Mutations at the interface between a nanobody and P30636

Our target was the protein with UniProt accession P30636: MSKKLKPFEILEDSCASVCIWLNGEPTAISNRAENLWNKAKYRVATDGAVNEILKRKSFVEWPHIICGDFDSINKQIDTKNAKVVHLPDQDYTDLSKSVQWCLEQKTLTSWEFENIVVLGGLNGRFDHTMSTLSSLIRFVDSQTPVIVLDSRNLVLAVPTGDSNLDVNLEMTTKMCGIIPIVQKETIVSSIGLKYEMENLALEFGKLISTSNEVTTSQVFLKSSSSLIFSIELENWVYKLDSL

The starting binder was this nanobody: EVQLVESGGGLVQPGRSLTLSCAASGFTFSSYYYGWYRQAPGKQRELVAAIWEKGWLYIDSVRGRFTISRDNAKNSIYLQMNSLRPEDTALYYCARYTTTSLEVKGFDYWGQGTQVTVSS

This is the structural model for those sequences.
Amino acid sequence: MSKKLKPFEILEDSCASVCIWLNGEPTAISNRAENLWNKAKYRVATDGAVNEILKRKSFVEWPHIICGDFDSINKQIDTKNAKVVHLPDQDYTDLSKSVQWCLEQKTLTSWEFENIVVLGGLNGRFDHTMSTLSSLIRFVDSQTPVIVLDSRNLVLAVPTGDSNLDVNLEMTTKMCGIIPIVQKETIVSSIGLKYEMENLALEFGKLISTSNEVTTSQVFLKSSSSLIFSIELENWVYKLDSL
Amino acid sequence: EVQLVESGGGLVQPGRSLTLSCAASGFTFSSYYYGWYRQAPGKQRELVAAIWEKGWLYIDSVRGRFTISRDNAKNSIYLQMNSLRPEDTALYYCARYTTTSLEVKGFDYWGQGTQVTVSS
């Protein structure tokens, strides 16, 4: 059966999302990201993000949850009314632990949400960006999609098999990439891209699809392994200013 | 002396077909991948189709109308162009692939090109 992927739902006013703020890298946070954070049904900050949230207290809502192992947080910060969740496992990244905890709230409590959106996972140290992509692949089969976003990029994992990807063409420059980061040959076919693939063998270190372009609001992808799909967002700050 | 020589271009009416050929010489043909690019007046060169060991790539405007193929025994690449439209009018280049990227910079040799003109 074809999996339906709706990554632009996180940008809609009616979407119930968990928003995870991973770290305090200033370049990861745009007006769009602040708006996503403020409208989120549940706001989850990792301990590394708290200082950046404090710097922006006039523009962003306080977290509902502050989580982490608290090794990287400023000593003795005021958590205010946020619930503190200790995630001490040193074998997993902050992103993986935070996503797993949020998914558990859906099954163990009354949390209801349709998406997990992640801020701060695409900037700063490059090895952390690679870890973010690894975590996306780890959660690719989750019933609740995980989408990573910064000022310019929307990034998600696409599972093995058939997928239909909903794209809001007004919110994107349409520039996209299909990146075969799983360490094996990945056979891809597509409908709805400027450069259509027909049983094309992709493999990291051999052939990847960059500078492709979405041409329709419905993109079909058939893949023999999980993929990373990236799409460039419109700079809506400039467009919203003109409204 | 790497050479790629295109042929088969011409003036055709809309809806008709044309086959482009590219003869390659001066290197081991089977060791490479190939593409067809086109450039309309006043526009940038764009990838039209490419052929790999496994699979094909086509620009969406030609998918279902154009077919790229290769014949290793004849050291040749072909572009079968069916249902031609005026917007397919361009200079068509055969190119040899040298990188892992599908961008224009990924091809190191182009032929001289063959003109395709689609008009009434």
């Amino acid at each position: 059966m074809s999996k339906k992927l709706k990554p632009f739902e996180i940008l809609e006013d009616s979407c119930a999302s968990v928003c995870i703020w991973l770290n305090g890298e200033p370049t990861a946070i745009s007006n769009r990201a602040e708006n996503l954070w403020n409208k989120a049904k549940y706001r989850v900050a990792t301990d590394g993000a708290v200082n950046e949230i404090l710097k922006r207290k006039s523009f962003v809502e306080w977290p509902h949850i502050i989580c982490g192992d608290f090794d990287s947080i400023n000593k003795q910060i005021d958590t205010k009314n946020a619930k503190v969740v200790h995630l001490p496992d040193q074998d997993y990244t902050d992103l993986s632990k935070s996503v797993q905890w949020c998914l558990e709230q859906k099954t163990l409590t009354s949390w209801e949400f349709e998406n997990i959106v992640v801020l701060g996972g695409l900037n700063g140290r490059f090895d952390h960006t690679m870890s973010t992509l690894s975590s996306l692949i780890r959660f690719v089969d989750s019933q609740t999609p995980v989408i990573v976003l910064d000022s310019r990029n929307l990034v998600l994992a696409v599972p093995t098999g058939d997928s239909n990807l909903d794209v809001n063409l007004e919110m994107t420059t349409k520039m996209c990439g299909i990146i075969p980061i799983v360490q094996k040959e990945t056979i891809v076919s597509s409908i709805g891209l400027k450069y259509e693939m027909e049983n094309l063998a992709l493999e990291f270190g051999k052939l990847i699809s960059t500078s492709n372009e979405v041409t329709t609001s419905q993109v079909f992808l058939k893949s023999s392994s999980s993929l990373i799909f990236s799409i460039e967002l419109e700079n809506w700050v400039y467009k919203l200013d003109s409204l | 002396e790497v050479q790629l020589v295109e042929s088969g271009g011409g003036l055709v009416q809309p809806g008709r077909s044309l086959t482009l050929s590219c003869a390659a010489s001066g290197f081991t043909f089977s060791s490479y991948y190939y593409g067809w690019y086109r450039q309309a007046p006043g526009k940038q060169r764009e990838l039209v189709a490419a052929i790999w060991e496994k699979g094909w790539l086509y620009i969406d405007s030609v998918r279902g109308r154009f077919t790229i193929s290769r014949d290793n025994a004849k050291n040749s690449i072909y572009l079968q162009m069916n249902s031609l439209r005026p917007e397919d009018t361009a200079l068509y280049y055969c190119a040899r692939y040298t990188t892992t990227s599908l961008e224009v910079k990924g091809f190191d040799y182009w032929g001289q090109g063959t003109q395709v003109t689609v008009s009434s």

The site was made mostly of strands, between target residues E185 and T215. It offered hydrophobic side chains at Y195, L200 and L207, acidic ones at E185, E196 and E198, and exposed backbone for the binder's CDR2 and CDR3 to pair with. Numbering ran sequentially along each chain, without an antibody scheme. Every structure and outcome I describe was computed, not measured. Each variant was built on the best design so far, which I will call the baseline.

Let us begin with K54->M in CDR2. The binder's lysine formed a salt bridge with target E185, and both packed against A201 and hydrogen-bonded to its backbone. As a result of the mutation, a great deal of predicted affinity was lost. The variant had no reliable pose, so I can only infer that the salt bridge helped hold the starting design in place.

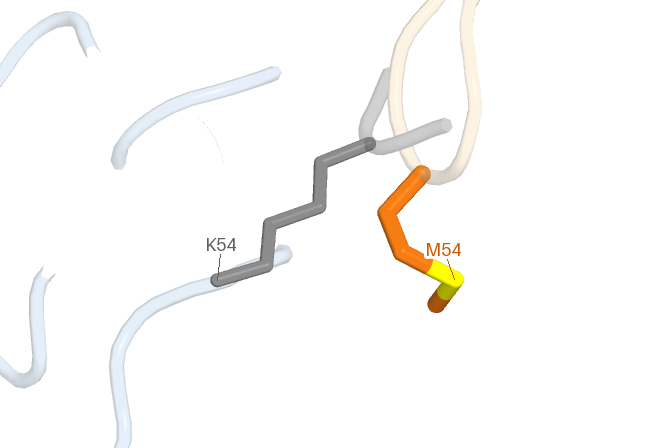
K54->M, with the old side chain gray and the new one orange; target residues, blue in these close-ups, are too distant to be drawn here. Here and below, any dashes link polar atoms that lie close in one sampled model; a bond that most other predictions lack is treated as absent in the text.

Next came K54->R/L57->S/V104->D. K54 engaged target E185 and A201, L57 rested on target Y195, and V104 in CDR3 had no steady partner. Predicted binding after these mutations was sharply reduced, again without a dependable pose. Removing the leucine from Y195 was one plausible cause, but the three effects could not be separated.

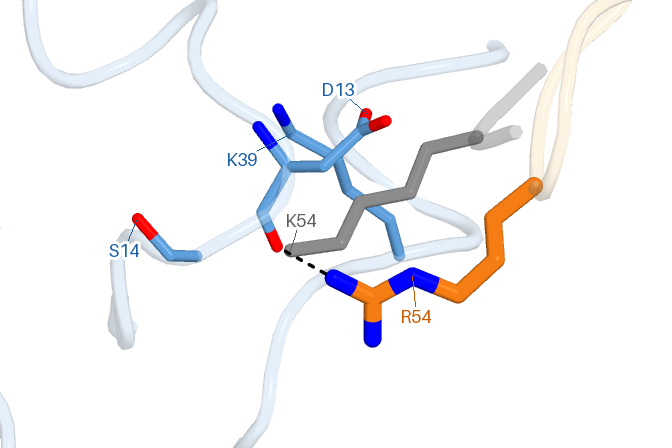
K54->R, with the old binder overlaid on the new pose and target D13, S14 and K39 shown.

I59->E replaced a CDR2 isoleucine that lay against target K194 and Y195. What this did to modelled binding was weaken it severely, and the binder could no longer be placed with confidence. Perhaps a carboxylate was too costly to strip of water beside the tyrosine ring, even with a lysine nearby.

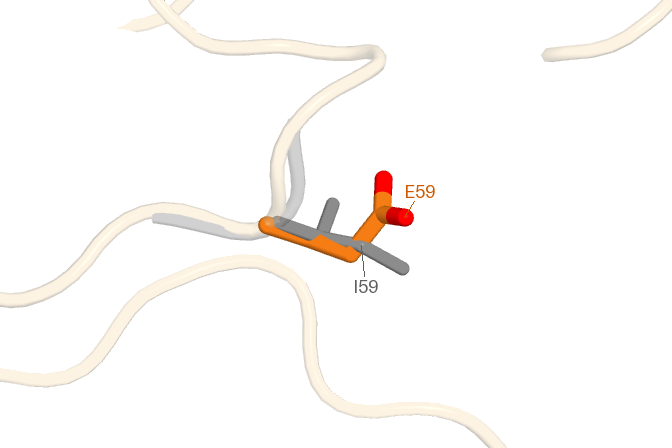
I59->E, with the old binder overlaid on the new pose.

W52->M changed the CDR2 tryptophan that covered target L200 and L207. With this mutation, binding was predicted to be better, and the variant became the baseline. Methionine touched the same two leucines, so its contacts alone did not explain the gain. A less bulky side chain may simply have fitted them more easily.

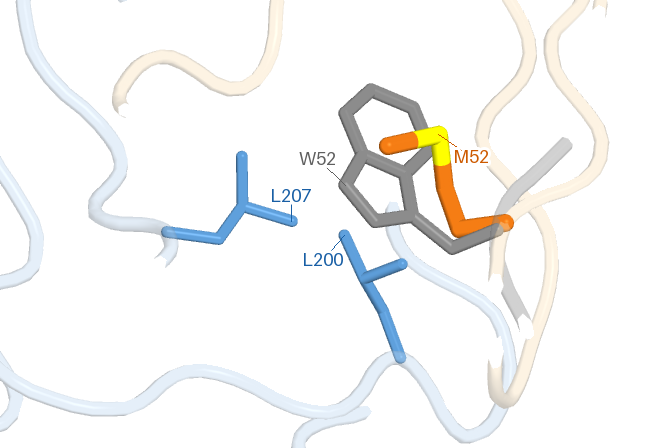
W52->M beside target L200 and L207.

With M52 in place came K54->M/W56->F. The lysine still bridged to target E185, while W56 in CDR2 leaned on target E198 and shared a backbone hydrogen bond with it. On this prediction, the pair made binding slightly weaker. M54 gave up the salt bridge but touched target I187, F56 lost the packing, and both kept their backbone bonds. Compare that with K54->M alone: the salt bridge was evidently not essential, and M52 or F56 may have cushioned its loss.

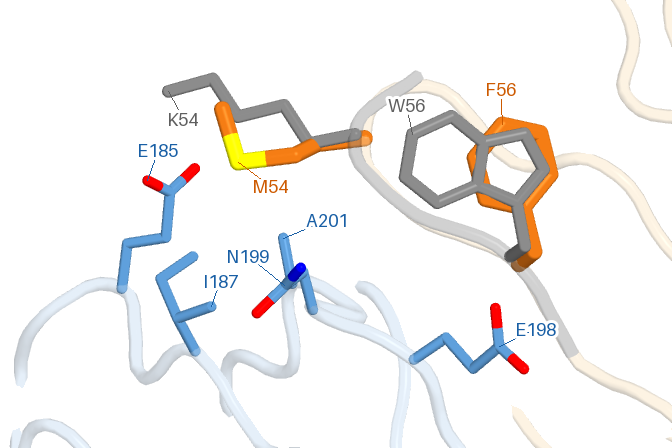
K54->M/W56->F with target E185, I187, E198, N199 and A201.

W56->Y/Y58->K altered two CDR2 residues that both packed against target E198, with backbone bonds to E198 and E196 respectively. The mutations were expected to leave binding about as it was, and the baseline stayed. Both backbone bonds survived, Y56 lost its packing, and K58 added a salt bridge to E198. Such a bridge may earn little when water competes for both charges.

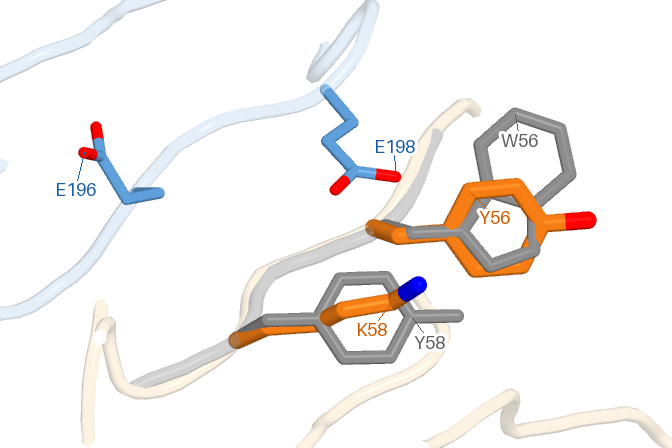
W56->Y/Y58->K with target E196 and E198.

L57->F/Y58->K paired that same replacement of Y58 with a change to L57, which in this baseline touched target Y195 and L200. Predicted affinity was neither gained nor lost to any clear degree. F57 additionally reached target M197, and K58 bridged to both E196 and E198, but the binder's I59 and D60 stopped packing on target K194. The gains and losses may have cancelled, and neither mutation was kept.

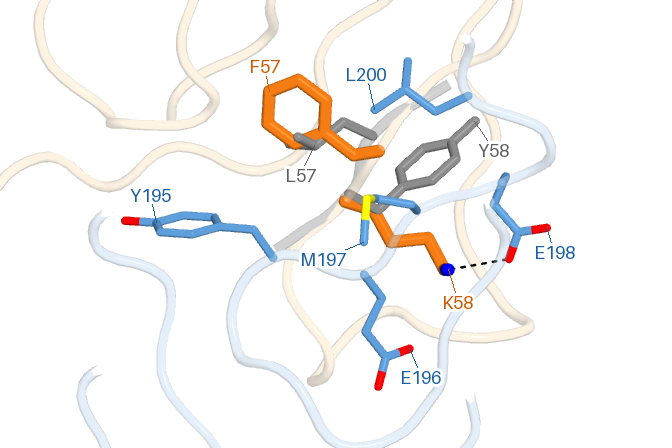
L57->F/Y58->K with target Y195, E196, M197, E198 and L200.

W56->L/L102->V involved both loops. W56 lay against target E198, while L102 in CDR3 by now touched target K206 and made a backbone bond with I208. Computed binding after this pair was improved, and both mutations entered the baseline. L56 retained its backbone bond to E198, and V102 reproduced the leucine's contacts. No new contact explained the result, though smaller side chains might have let the backbones pair more comfortably.

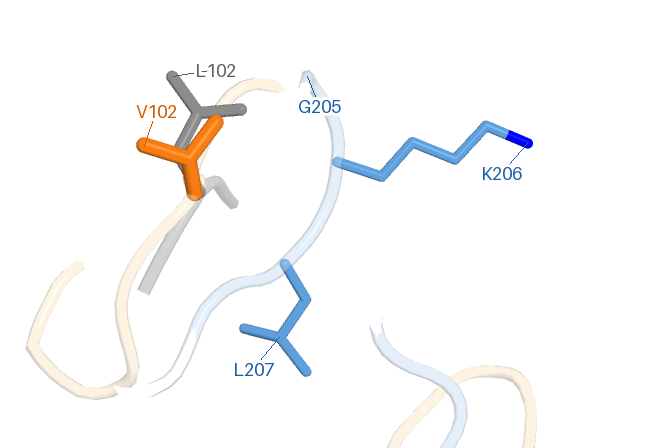
L102->V with target G205, K206 and L207.

In M52->F/S101->Q, the methionine had been sitting on target L200 and L207, and the CDR3 serine only grazed target K206. What the pair did to predicted binding was leave it much the same, so the baseline stood. F52 covered the same leucines, and Q101 hydrogen-bonded to target T210 while the binder's E103 lost its own bond there. That looked like an even trade.

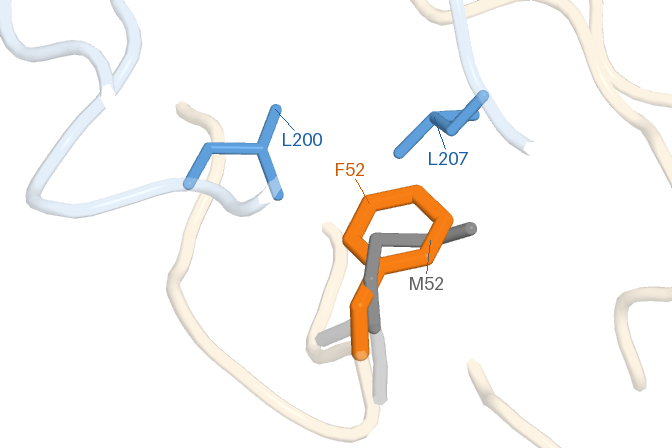
M52->F beside target L200 and L207.

Now consider L56->W/E103->H. L56 held target E198 through its backbone, and E103 in CDR3 hydrogen-bonded to target T210. With these mutations, binding was predicted to be poorer. Tryptophan packed on E198 again, but H103 merely brushed target S211, and the contacts with target K206 and I208 passed from the binder's V102 to T100. The cost could have come from renewed bulk at 56, from the altered CDR3, or from both.

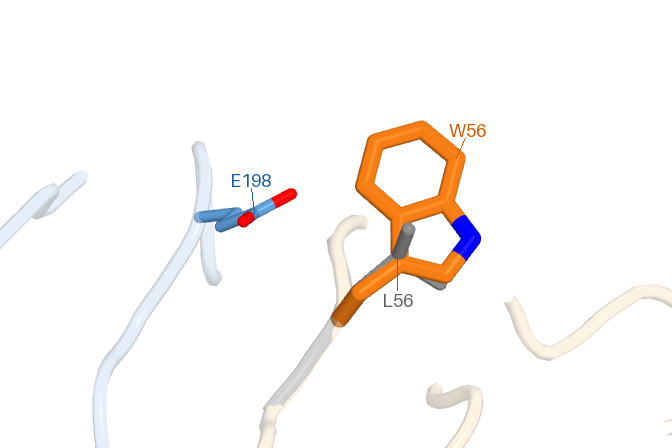
L56->W beside target E198.

M52->H/G55->L changed the methionine on target L200 and L207, along with a CDR2 glycine in faint contact with target E198, N199 and L200. On this prediction, binding became far weaker, and no trustworthy pose emerged. A polar histidine may have suited the leucines badly, or the loop may have needed glycine's small size and backbone freedom.

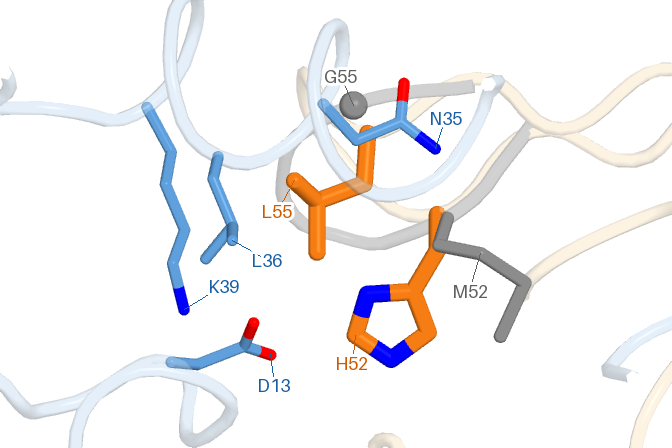
M52->H/G55->L, with the old binder overlaid on the new pose and target D13, N35, L36 and K39 shown.

M52->Y/E103->I again replaced the methionine over the two target leucines, this time with the glutamate that bonded to target T210 also changed. The pair was expected to improve binding slightly, and it became the baseline. Y52 kept both leucine contacts, while I103 packed against target L207 and S209 and made a backbone bond with I208. The binder's S101 also bonded to I208 and V104 reached target Y195, as V102 let go. I suspect the hydrophobic fit of CDR3 helped, although neither mutation was tested alone.

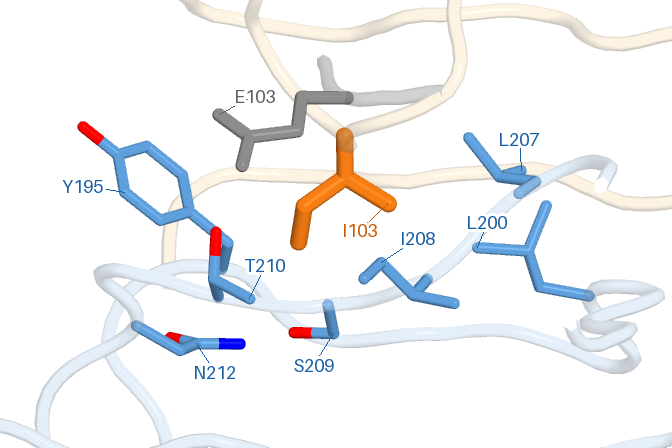
E103->I among target residues including Y195, L207, I208, S209 and T210.

Y58->R/I103->Y changed the tyrosine whose backbone paired with target E196, and the isoleucine engaging target L207, I208 and S209. As a result, predicted affinity was lost. R58 kept its backbone bond and added a salt bridge to target E198. Y103, however, only packed against I208, and the backbone bonds from binder positions 101 and 103 disappeared. The larger ring probably disturbed that pairing, though the arginine could have contributed.

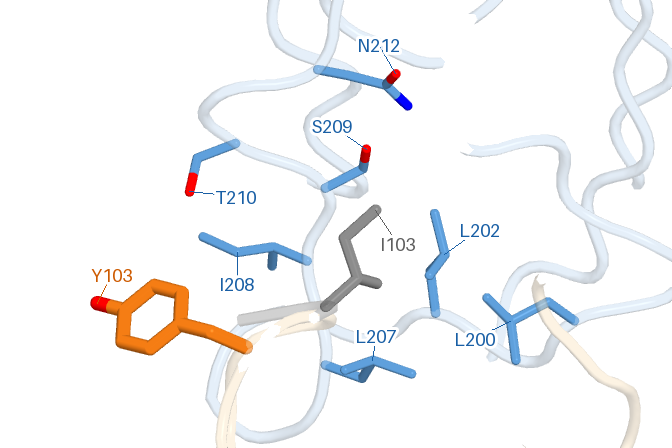
I103->Y among target residues including L200, L207, I208 and S209.

I103->R changed only that isoleucine, with its packing on target L207 and S209 and its bond to I208. Modelled binding after the mutation was reduced. Arginine touched target Y195, T210, S211 and N212 and hydrogen-bonded to the backbone of T210 and S211. Yet both backbone bonds to I208 went, as did the contact between the binder's V104 and Y195. The new polar contacts apparently did not repay the loss of a compact hydrophobic fit.

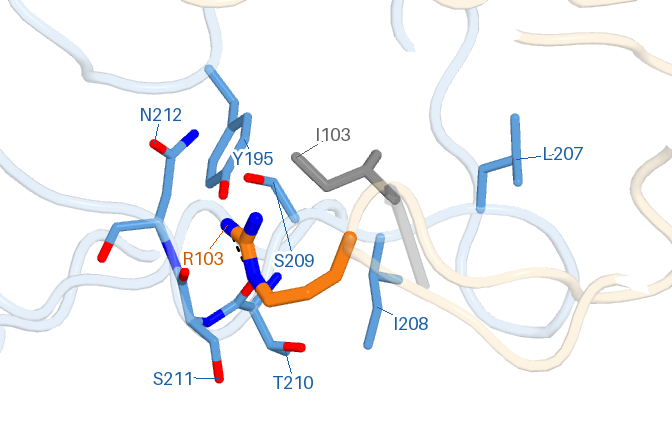
I103->R among target residues including Y195, T210, S211 and N212.

The best design overall therefore carried W52->Y/W56->L/L102->V/E103->I. It had a confidently modelled interface and was predicted to bind far better than the start.

Here is its sequence: EVQLVESGGGLVQPGRSLTLSCAASGFTFSSYYYGWYRQAPGKQRELVAAIYEKGLLYIDSVRGRFTISRDNAKNSIYLQMNSLRPEDTALYYCARYTTTSVIVKGFDYWGQGTQVTVSS

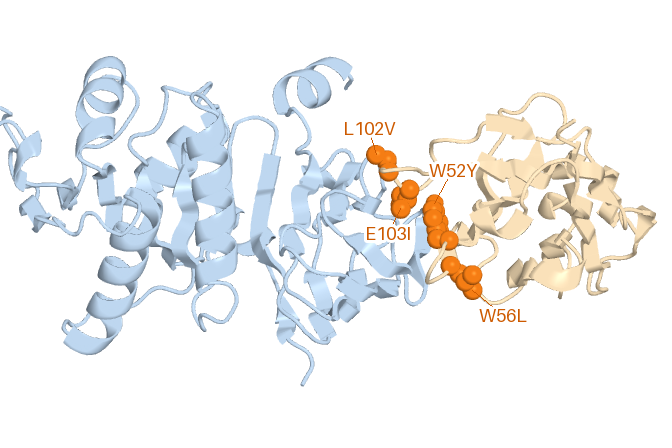
The whole final complex, with the target pale blue, the binder pale orange and the side chains that differ from the start as orange spheres.

So what did this target want? The predictions favored backbone pairing along two stretches: binder positions 54, 56, 58 and 60 with target A201, E198, E196 and K194, and positions 101 and 103 with target I208. Around those bonds they favored hydrophobic cover, with methionine, phenylalanine or tyrosine at 52 over target L200 and L207, and the binder's L47, L57 and V104 around target Y195. They also leaned toward lysine at 54, opposite target E185, and toward aliphatic residues at 56, 102 and 103, although those three arrived in paired mutations.

Extra salt bridges from position 58 brought no evident benefit. The predictions argued against tryptophan at 52, glutamate at 59 and arginine at 103. Less certainly, because the mutations came in groups, they also argued against histidine at 52, leucine in place of G55, serine at 57, tyrosine at 103 and aspartate at 104. Above all, they favored side chains that covered the hydrophobic patch while leaving the backbones free to pair.